# Reading a nanobody interface on a plasmid maintenance killer protein

The target is a bacterial protein known as plasmid maintenance system killer, and the sequence here may be just one domain of it. The site combines helical surfaces with the start of the chain and a nearby loop.

Target sequence: MIRTIKHTGLKRLFERDETKGLPADKIKRIKAILFALETATSPEQLNLFPGARVHPLKGDLKGYWSASVSGNWRIIFRYDEGDVYDVDLVDYH

Starting nanobody (VHH): EVQLVESGGGVVQPGGSLRLSCAASGFTSNNYLMYWYRQAAGIERELIASISYSGYTFYVDSVKGRFTISRDNSENTMYLQMNSLRAEDTGLYYCAARDLVHLSDNQRVYWGQGTLVTVSS

Predicted starting complex, target first:
Amino acid sequence: MIRTIKHTGLKRLFERDETKGLPADKIKRIKAILFALETATSPEQLNLFPGARVHPLKGDLKGYWSASVSGNWRIIFRYDEGDVYDVDLVDYH
Amino acid sequence: EVQLVESGGGVVQPGGSLRLSCAASGFTSNNYLMYWYRQAAGIERELIASISYSGYTFYVDSVKGRFTISRDNSENTMYLQMNSLRAEDTGLYYCAARDLVHLSDNQRVYWGQGTLVTVSS
């Protein structure tokens, strides 16, 4: 289950279905990824989405995972025994 | 007060079908996730299917292709169509829901009382 969300726009979307602060053309995929995180038993289950390229992060983000939304946009999250924490939306150039 | 009421359980033969319903009330918005869990005797409850308000669905592998989750948001009711039932599908089927409004303040999962499904010859 998703327990905490860092990104204010993702928090609004997940909690209230409000799209403010999010790329309008990515809303459907972001919603689908959030629902999959809520129900996933492992981070690798998100690889069912085309082009998700789910992988663990290293260094200062050890314990985090990355899933691609589109282009350079990523959802990153921490996973611990069925629970998801610190969900964030980042844009890498 | 949030209430979840299951119905539609019963006794069927292997290969048979049942349709479960879960009526939800007391949510302050439509933004709640709904789930079906089942519990066989002596085993912990297991998630079998879930559905978002927008209609995104998830199934565990053991029911995929045999069970269909759906919801009618105008009636605040979730359904589980169970086809090709097997003896291992016997158990108590629970409706669950999670209100996503103010997630940081509300981590609670709400549960129904369960409806019994028995698959026996």

Residues are numbered sequentially along each chain, not by an antibody scheme. The site includes target M1, I2 and R3 at the N-terminus, a stretch from L13 to D17, and a helical face bearing K31, F35, E38 and T39. Every structure and effect on binding here is a computed estimate, not a measurement.

Each variant is made from the baseline, the best design so far, and compared with it. Replacements are always in the binder.

## R98E

Binder R98, in CDR3, forms a salt bridge with target E38, hydrogen-bonds to the I2 backbone and lies against M1, close to the positive R3. Is the interaction likely to be reinforced by R98E?

Prediction: No, likely undermined severely. No reliable binding arrangement emerges. Glutamate might suit target R3, but it probably turns the attraction to E38 into repulsion. The start remains the baseline.

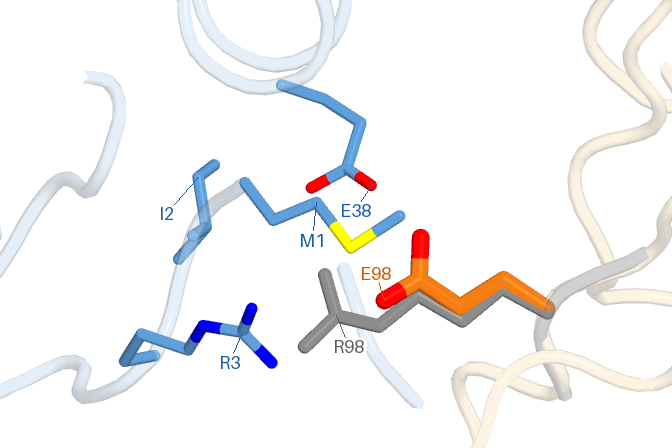
R98E laid onto the baseline pose, with the old side chain gray, the new one orange and target M1, I2, R3 and E38 blue. These views use one predicted model apiece and draw its polar contacts as dashes; the discussion ignores those that don't recur across predictions.

## Q107K

Binder Q107, in CDR3, hydrogen-bonds to both the backbone and side chain of target R3. Does Q107K make the nanobody bind better?

Prediction: No, modelled binding stays about the same. Lysine only grazes target R3, while binder framework residue L47 gains contact with target T39. The glutamine's hydrogen bonds appear dispensable or compensated, but with no clear gain, Q107 stays.

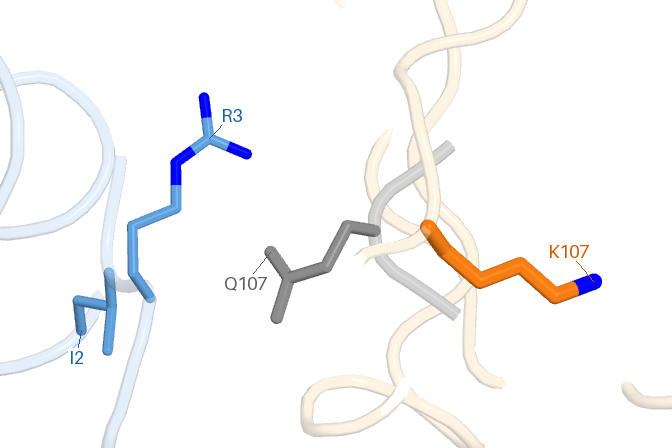
Q107K beside target I2 and R3.

## I51D and F58R

In CDR2, binder I51 only brushes target F35, while binder F58 rests on target F35 and T39. Do I51D and F58R together weaken or strengthen binding?

Prediction: Neither; computed binding is steady. Aspartate makes no lasting target contact, and arginine hydrogen-bonds to target T39. Binder Y53 gains hydrogen bonds to the target backbone at F14 and D17, while binder L103 leaves target I2. Gains and losses may cancel, and neither replacement is kept.

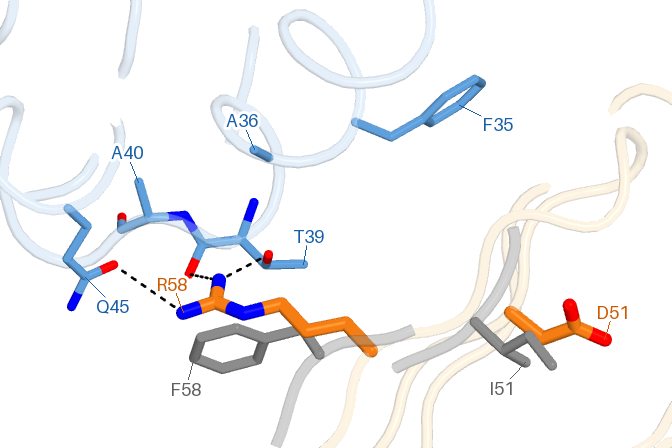
I51D and F58R with target F35, A36 and T39.

## T57S and R98I

Binder T57, in CDR2, scarcely reaches target F35, whereas binder R98 pairs with target E38. Are T57S and R98I likely to reinforce the interaction?

Prediction: No, they likely undermine it greatly. The nanobody has no dependable placement, and the pair is dropped. Isoleucine cannot form a salt bridge, which makes R98I the likelier cause, though the two effects are not separated.

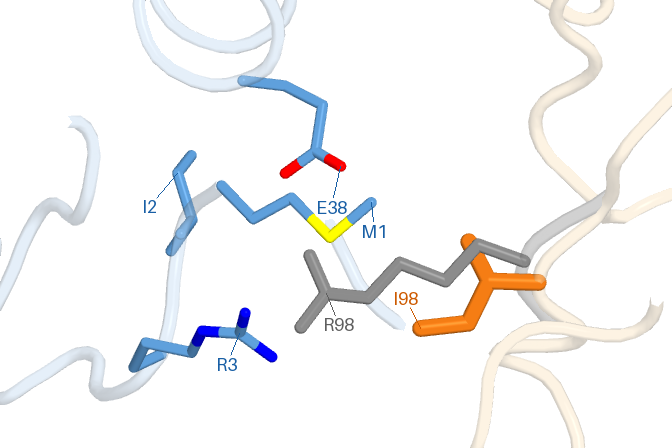
R98I overlaid on the baseline pose, near target M1, I2, R3 and E38.

## Y56R

Binder Y56, in CDR2, lies across target K31, A32 and F35. Does Y56R make the nanobody bind better?

Prediction: No, it is expected to bind far worse. No convincing complex forms, so Y56 stays. A plausible reason is that arginine brings a positive charge beside target K31, onto a patch better suited to nonpolar contact.

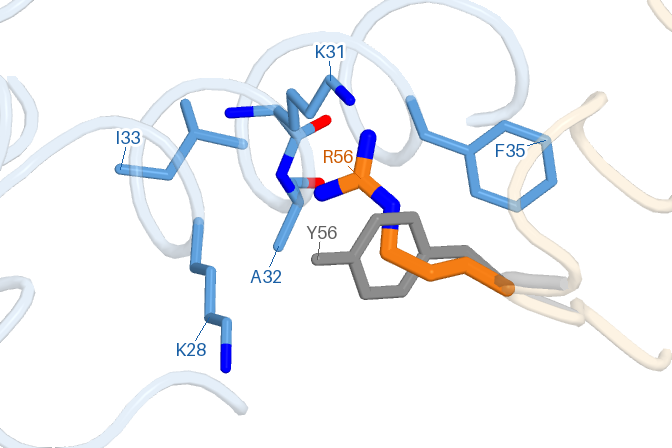
Y56R placed on the baseline pose, near target K28, K31, A32 and F35.

## R98G and L103I

Binder R98 links target E38 to the target's N-terminus. Binder L103, also in CDR3, touches target I2, F14 and E15, and its backbone hydrogen-bonds to E15. Do R98G and L103I weaken or strengthen binding?

Prediction: They weaken modelled binding sharply. With no trustworthy arrangement, new contacts cannot be read. Removing the arginine side chain could be enough to explain the loss, so little can be said about isoleucine. The baseline is unchanged.

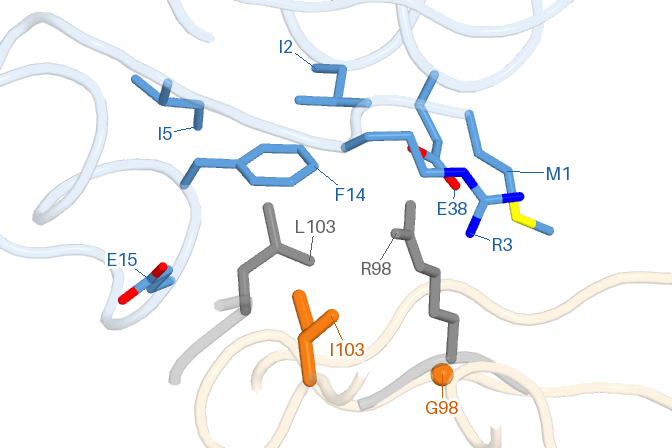
R98G and L103I laid onto the baseline pose, with target M1, I2, F14, E15 and E38.

## S54W

Binder S54, in CDR2, makes only glancing contact with target K31. Is the interaction likely to be reinforced by S54W?

Prediction: Yes, likely reinforced. Tryptophan settles against target L13, F14, D17 and K31 and hydrogen-bonds to D17. Its broad ring system probably fills space that serine leaves open, bridging two segments of the target while offering an NH donor. This variant becomes the baseline.

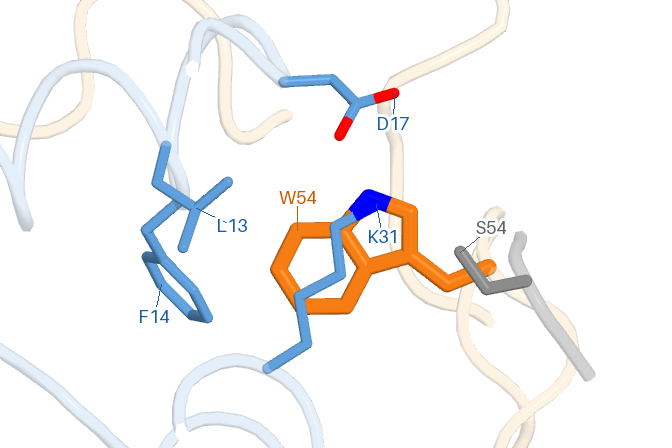
S54W among target L13, F14, D17 and K31.

## S50Y and S52Y

In CDR2, binder S50 skims target F35 and T39, and binder S52 sits against F35. Do S50Y and S52Y make the nanobody bind better?

Prediction: No, computed binding is far worse. No credible binding mode appears, and both serines stay. Aromatic rings can pair well with phenylalanine, but there may be too little room beside target F35 for one or both tyrosines.

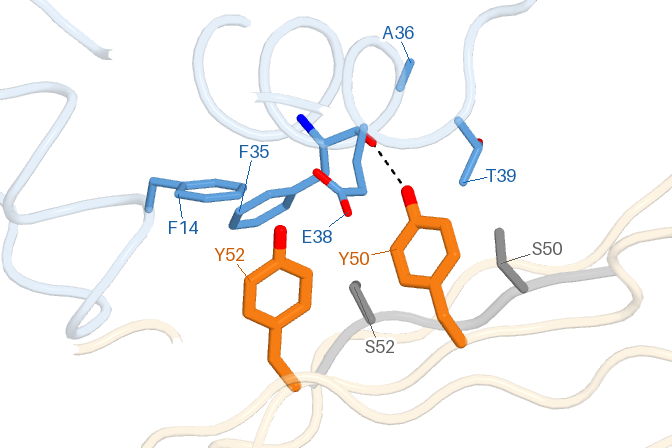
S50Y and S52Y with target F14, F35, E38 and T39.

## S50Q and R98I

Binder S50 sits at the edge of target F35 and T39, while binder R98 engages target M1, I2 and E38. Do S50Q and R98I weaken or strengthen binding?

Prediction: They weaken expected binding greatly. The complex is left uncertain, and neither is kept. R98I now accompanies a large loss with two different partners, which points toward the missing arginine without clearing S50Q.

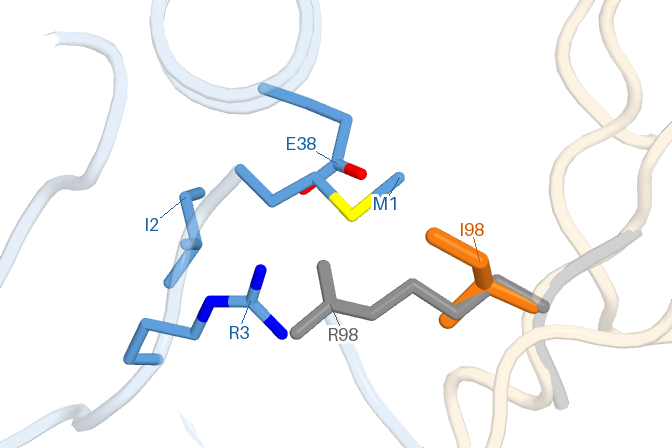
R98I superimposed on the baseline pose, beside target M1, I2, R3 and E38.

## W54Q

Binder W54 spans target L13, F14, D17 and K31, with a hydrogen bond to D17. Is the interaction likely to be reinforced by W54Q?

Prediction: No, likely undermined. Glutamine only brushes target D17 and K31. It can donate hydrogen bonds too, so the loss suggests that this hollow calls for tryptophan's large, flat surface. W54 stays.

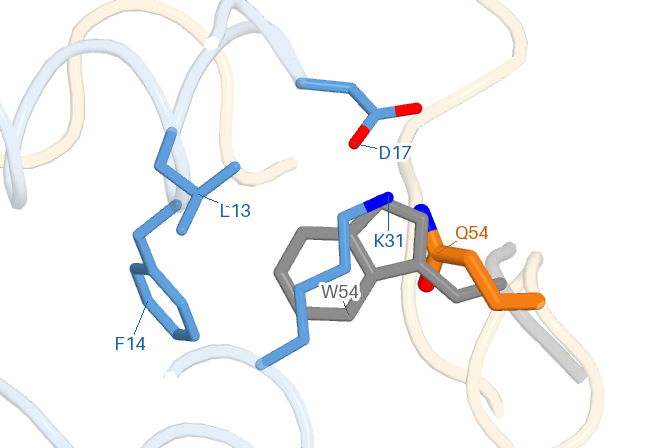
W54Q with target L13, F14, D17 and K31.

## L100V

Binder L100, in CDR3, leans on target F14. Does L100V make the nanobody bind better?

Prediction: Yes, modelled binding goes up. Valine keeps the contact with target F14 while its neighbours shift. Binder L33 gains target F14, and binder L103 gains target R3 and I5, although binder L33 and F58 both lose target F35. The shorter side chain may let the surrounding loops settle closer. L100V joins S54W in the baseline.

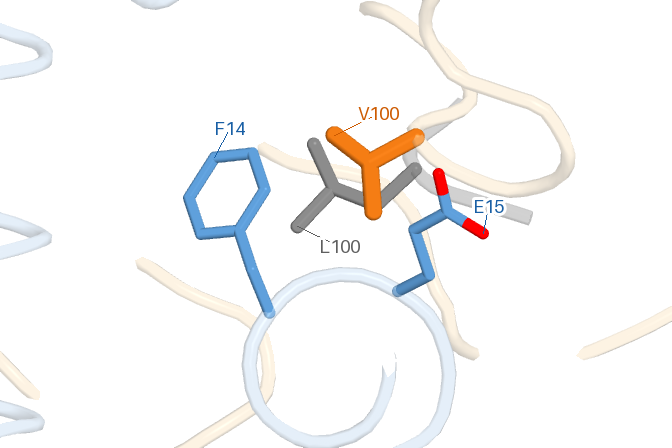
L100V beside target F14 and E15.

## F58R

In this baseline, binder F58 rests only on target T39. Does F58R alone weaken or strengthen binding?

Prediction: Neither; expected binding holds steady. Arginine hydrogen-bonds to target T39 and lies along F35 and A36, and binder S50 also meets target F35. The cost of ordering a flexible, charged side chain may offset these added contacts. F58 is retained.

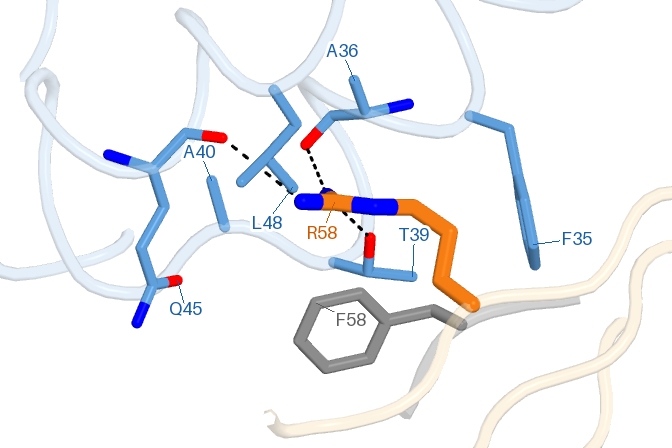
F58R near target F35, A36 and T39.

## F58Y and Q107N

Binder F58 touches target T39, and binder Q107 lies along target R3, hydrogen-bonding to its backbone and side chain. Are F58Y and Q107N likely to reinforce the interaction?

Prediction: No, they likely undermine it. Tyrosine still touches target T39, while the shorter asparagine keeps only the bond to the R3 side chain. Lost reach may matter, yet Q107K gives up hydrogen bonds with no clear penalty, so the contacts do not settle the cause. Neither replacement is kept.

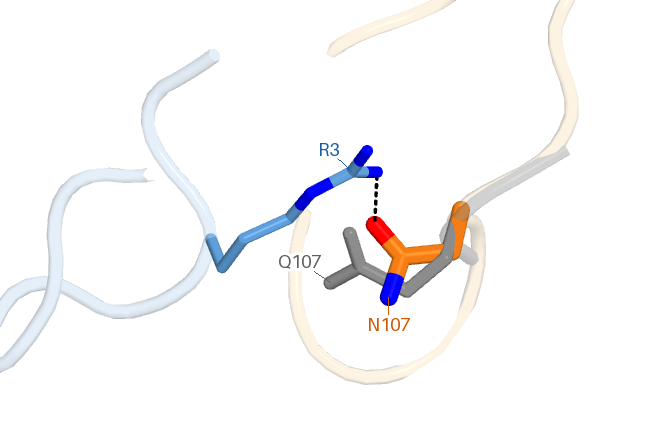
Q107N beside target R3.

## R98F

Binder R98 still contacts target M1, the I2 backbone and E38. Does R98F make the nanobody bind better?

Prediction: No, it is expected to bind far worse. No well-defined complex results, and R98 stays. Phenylalanine offers bulk without charge or side-chain hydrogen bonds, suggesting that filling this space is not enough.

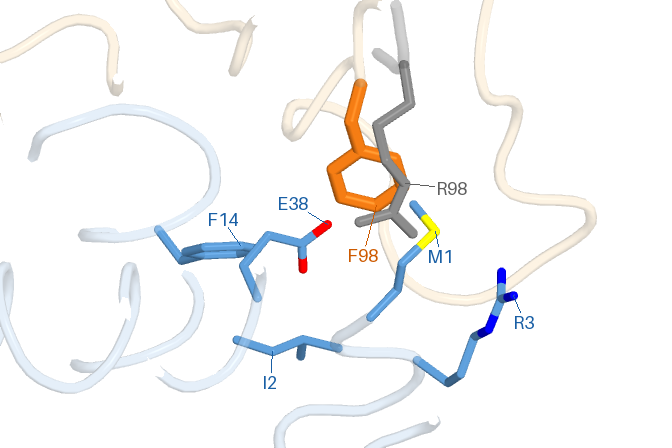
R98F with target M1, I2, R3, F14 and E38.

## W54T

Binder W54 now reaches target L34 as well as L13, F14, D17 and K31. Does W54T weaken or strengthen binding?

Prediction: It weakens computed binding. Threonine touches only target D17, and binder Y53 loses its contact with D17 and its hydrogen bonds to the target backbone at L13 and F14. Tryptophan, which is retained, may therefore also help position its neighbour.

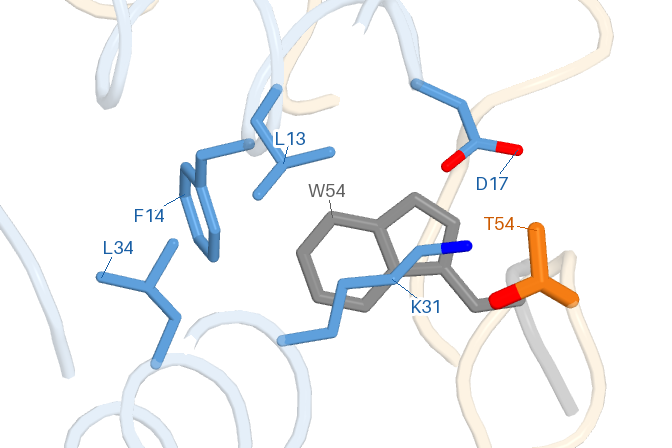
W54T with target L13, F14, D17, K31 and L34.

## L33F and Y56P

Binder L33, in CDR1, touches target F14 and E38. Binder Y56 covers target K31, A32 and F35 and hydrogen-bonds to the K28 backbone. Are L33F and Y56P likely to reinforce the interaction?

Prediction: Yes, they likely reinforce it. Phenylalanine reaches target F35 as well as F14 and E38, while proline stays against K31 and F35. Binder S50 gains target F35, binder L103 leaves target I2, and binder W54 moves its hydrogen bond from target D17 to the L13 backbone. Better aromatic packing or a stiffer CDR2 could explain the gain, but neither replacement is tested alone. Both enter the baseline.

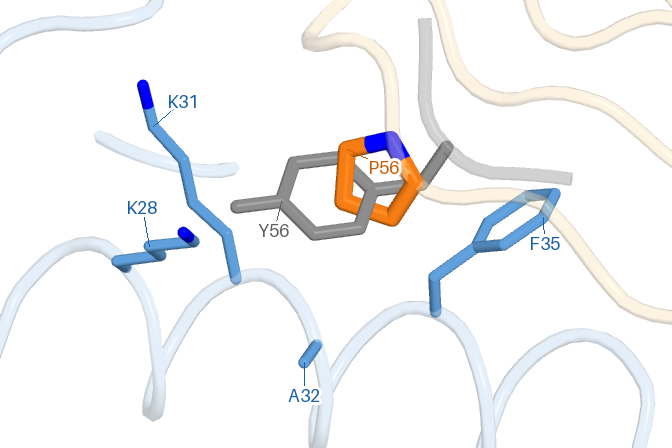
Y56P beside target K28, K31, A32 and F35.

## The resulting design and what this target wants

The best design carries L33F, S54W, Y56P and L100V. It is predicted to bind far better than the start, with a well-defined modelled interface.

Final sequence: EVQLVESGGGVVQPGGSLRLSCAASGFTSNNYFMYWYRQAAGIERELIASISYWGPTFYVDSVKGRFTISRDNSENTMYLQMNSLRAEDTGLYYCAARDVVHLSDNQRVYWGQGTLVTVSS

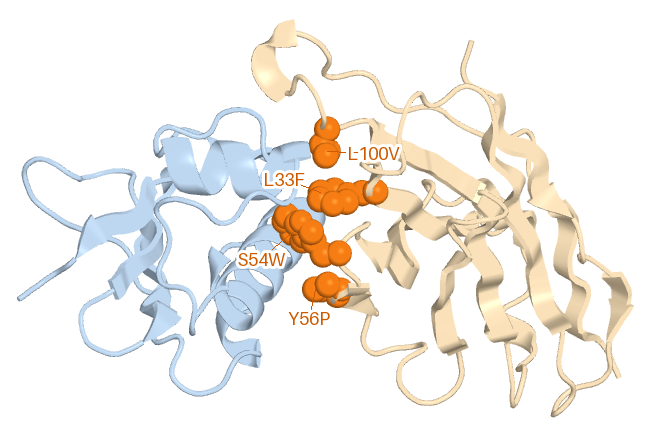
The whole final complex, with the target pale blue, the binder pale orange and side chains that differ from the start as orange spheres.

The predictions most consistently favor arginine at binder position 98, where it pairs with target E38 and bonds to the I2 backbone. Binder Y35 also hydrogen-bonds to target E38, and binder N31 and Y53 to the target backbone, though no variant tests these three.

They also favor tryptophan at binder position 54, between target L13, F14, D17 and K31, and a compact valine at binder position 100 against target F14. Phenylalanine at binder position 33 and proline at 56 are favored as a pair around target F35. Binder positions 58 and 107 are more permissive, accepting arginine and lysine respectively without a clear gain.

The predictions argue against an acidic residue, a nonpolar residue or glycine at binder position 98, smaller polar side chains at 54, arginine at 56, tyrosines at both 50 and 52, and F58Y combined with Q107N. Overall, they favor a positive partner for target E38, flanked by closely fitted, mostly nonpolar contact over F14 and F35.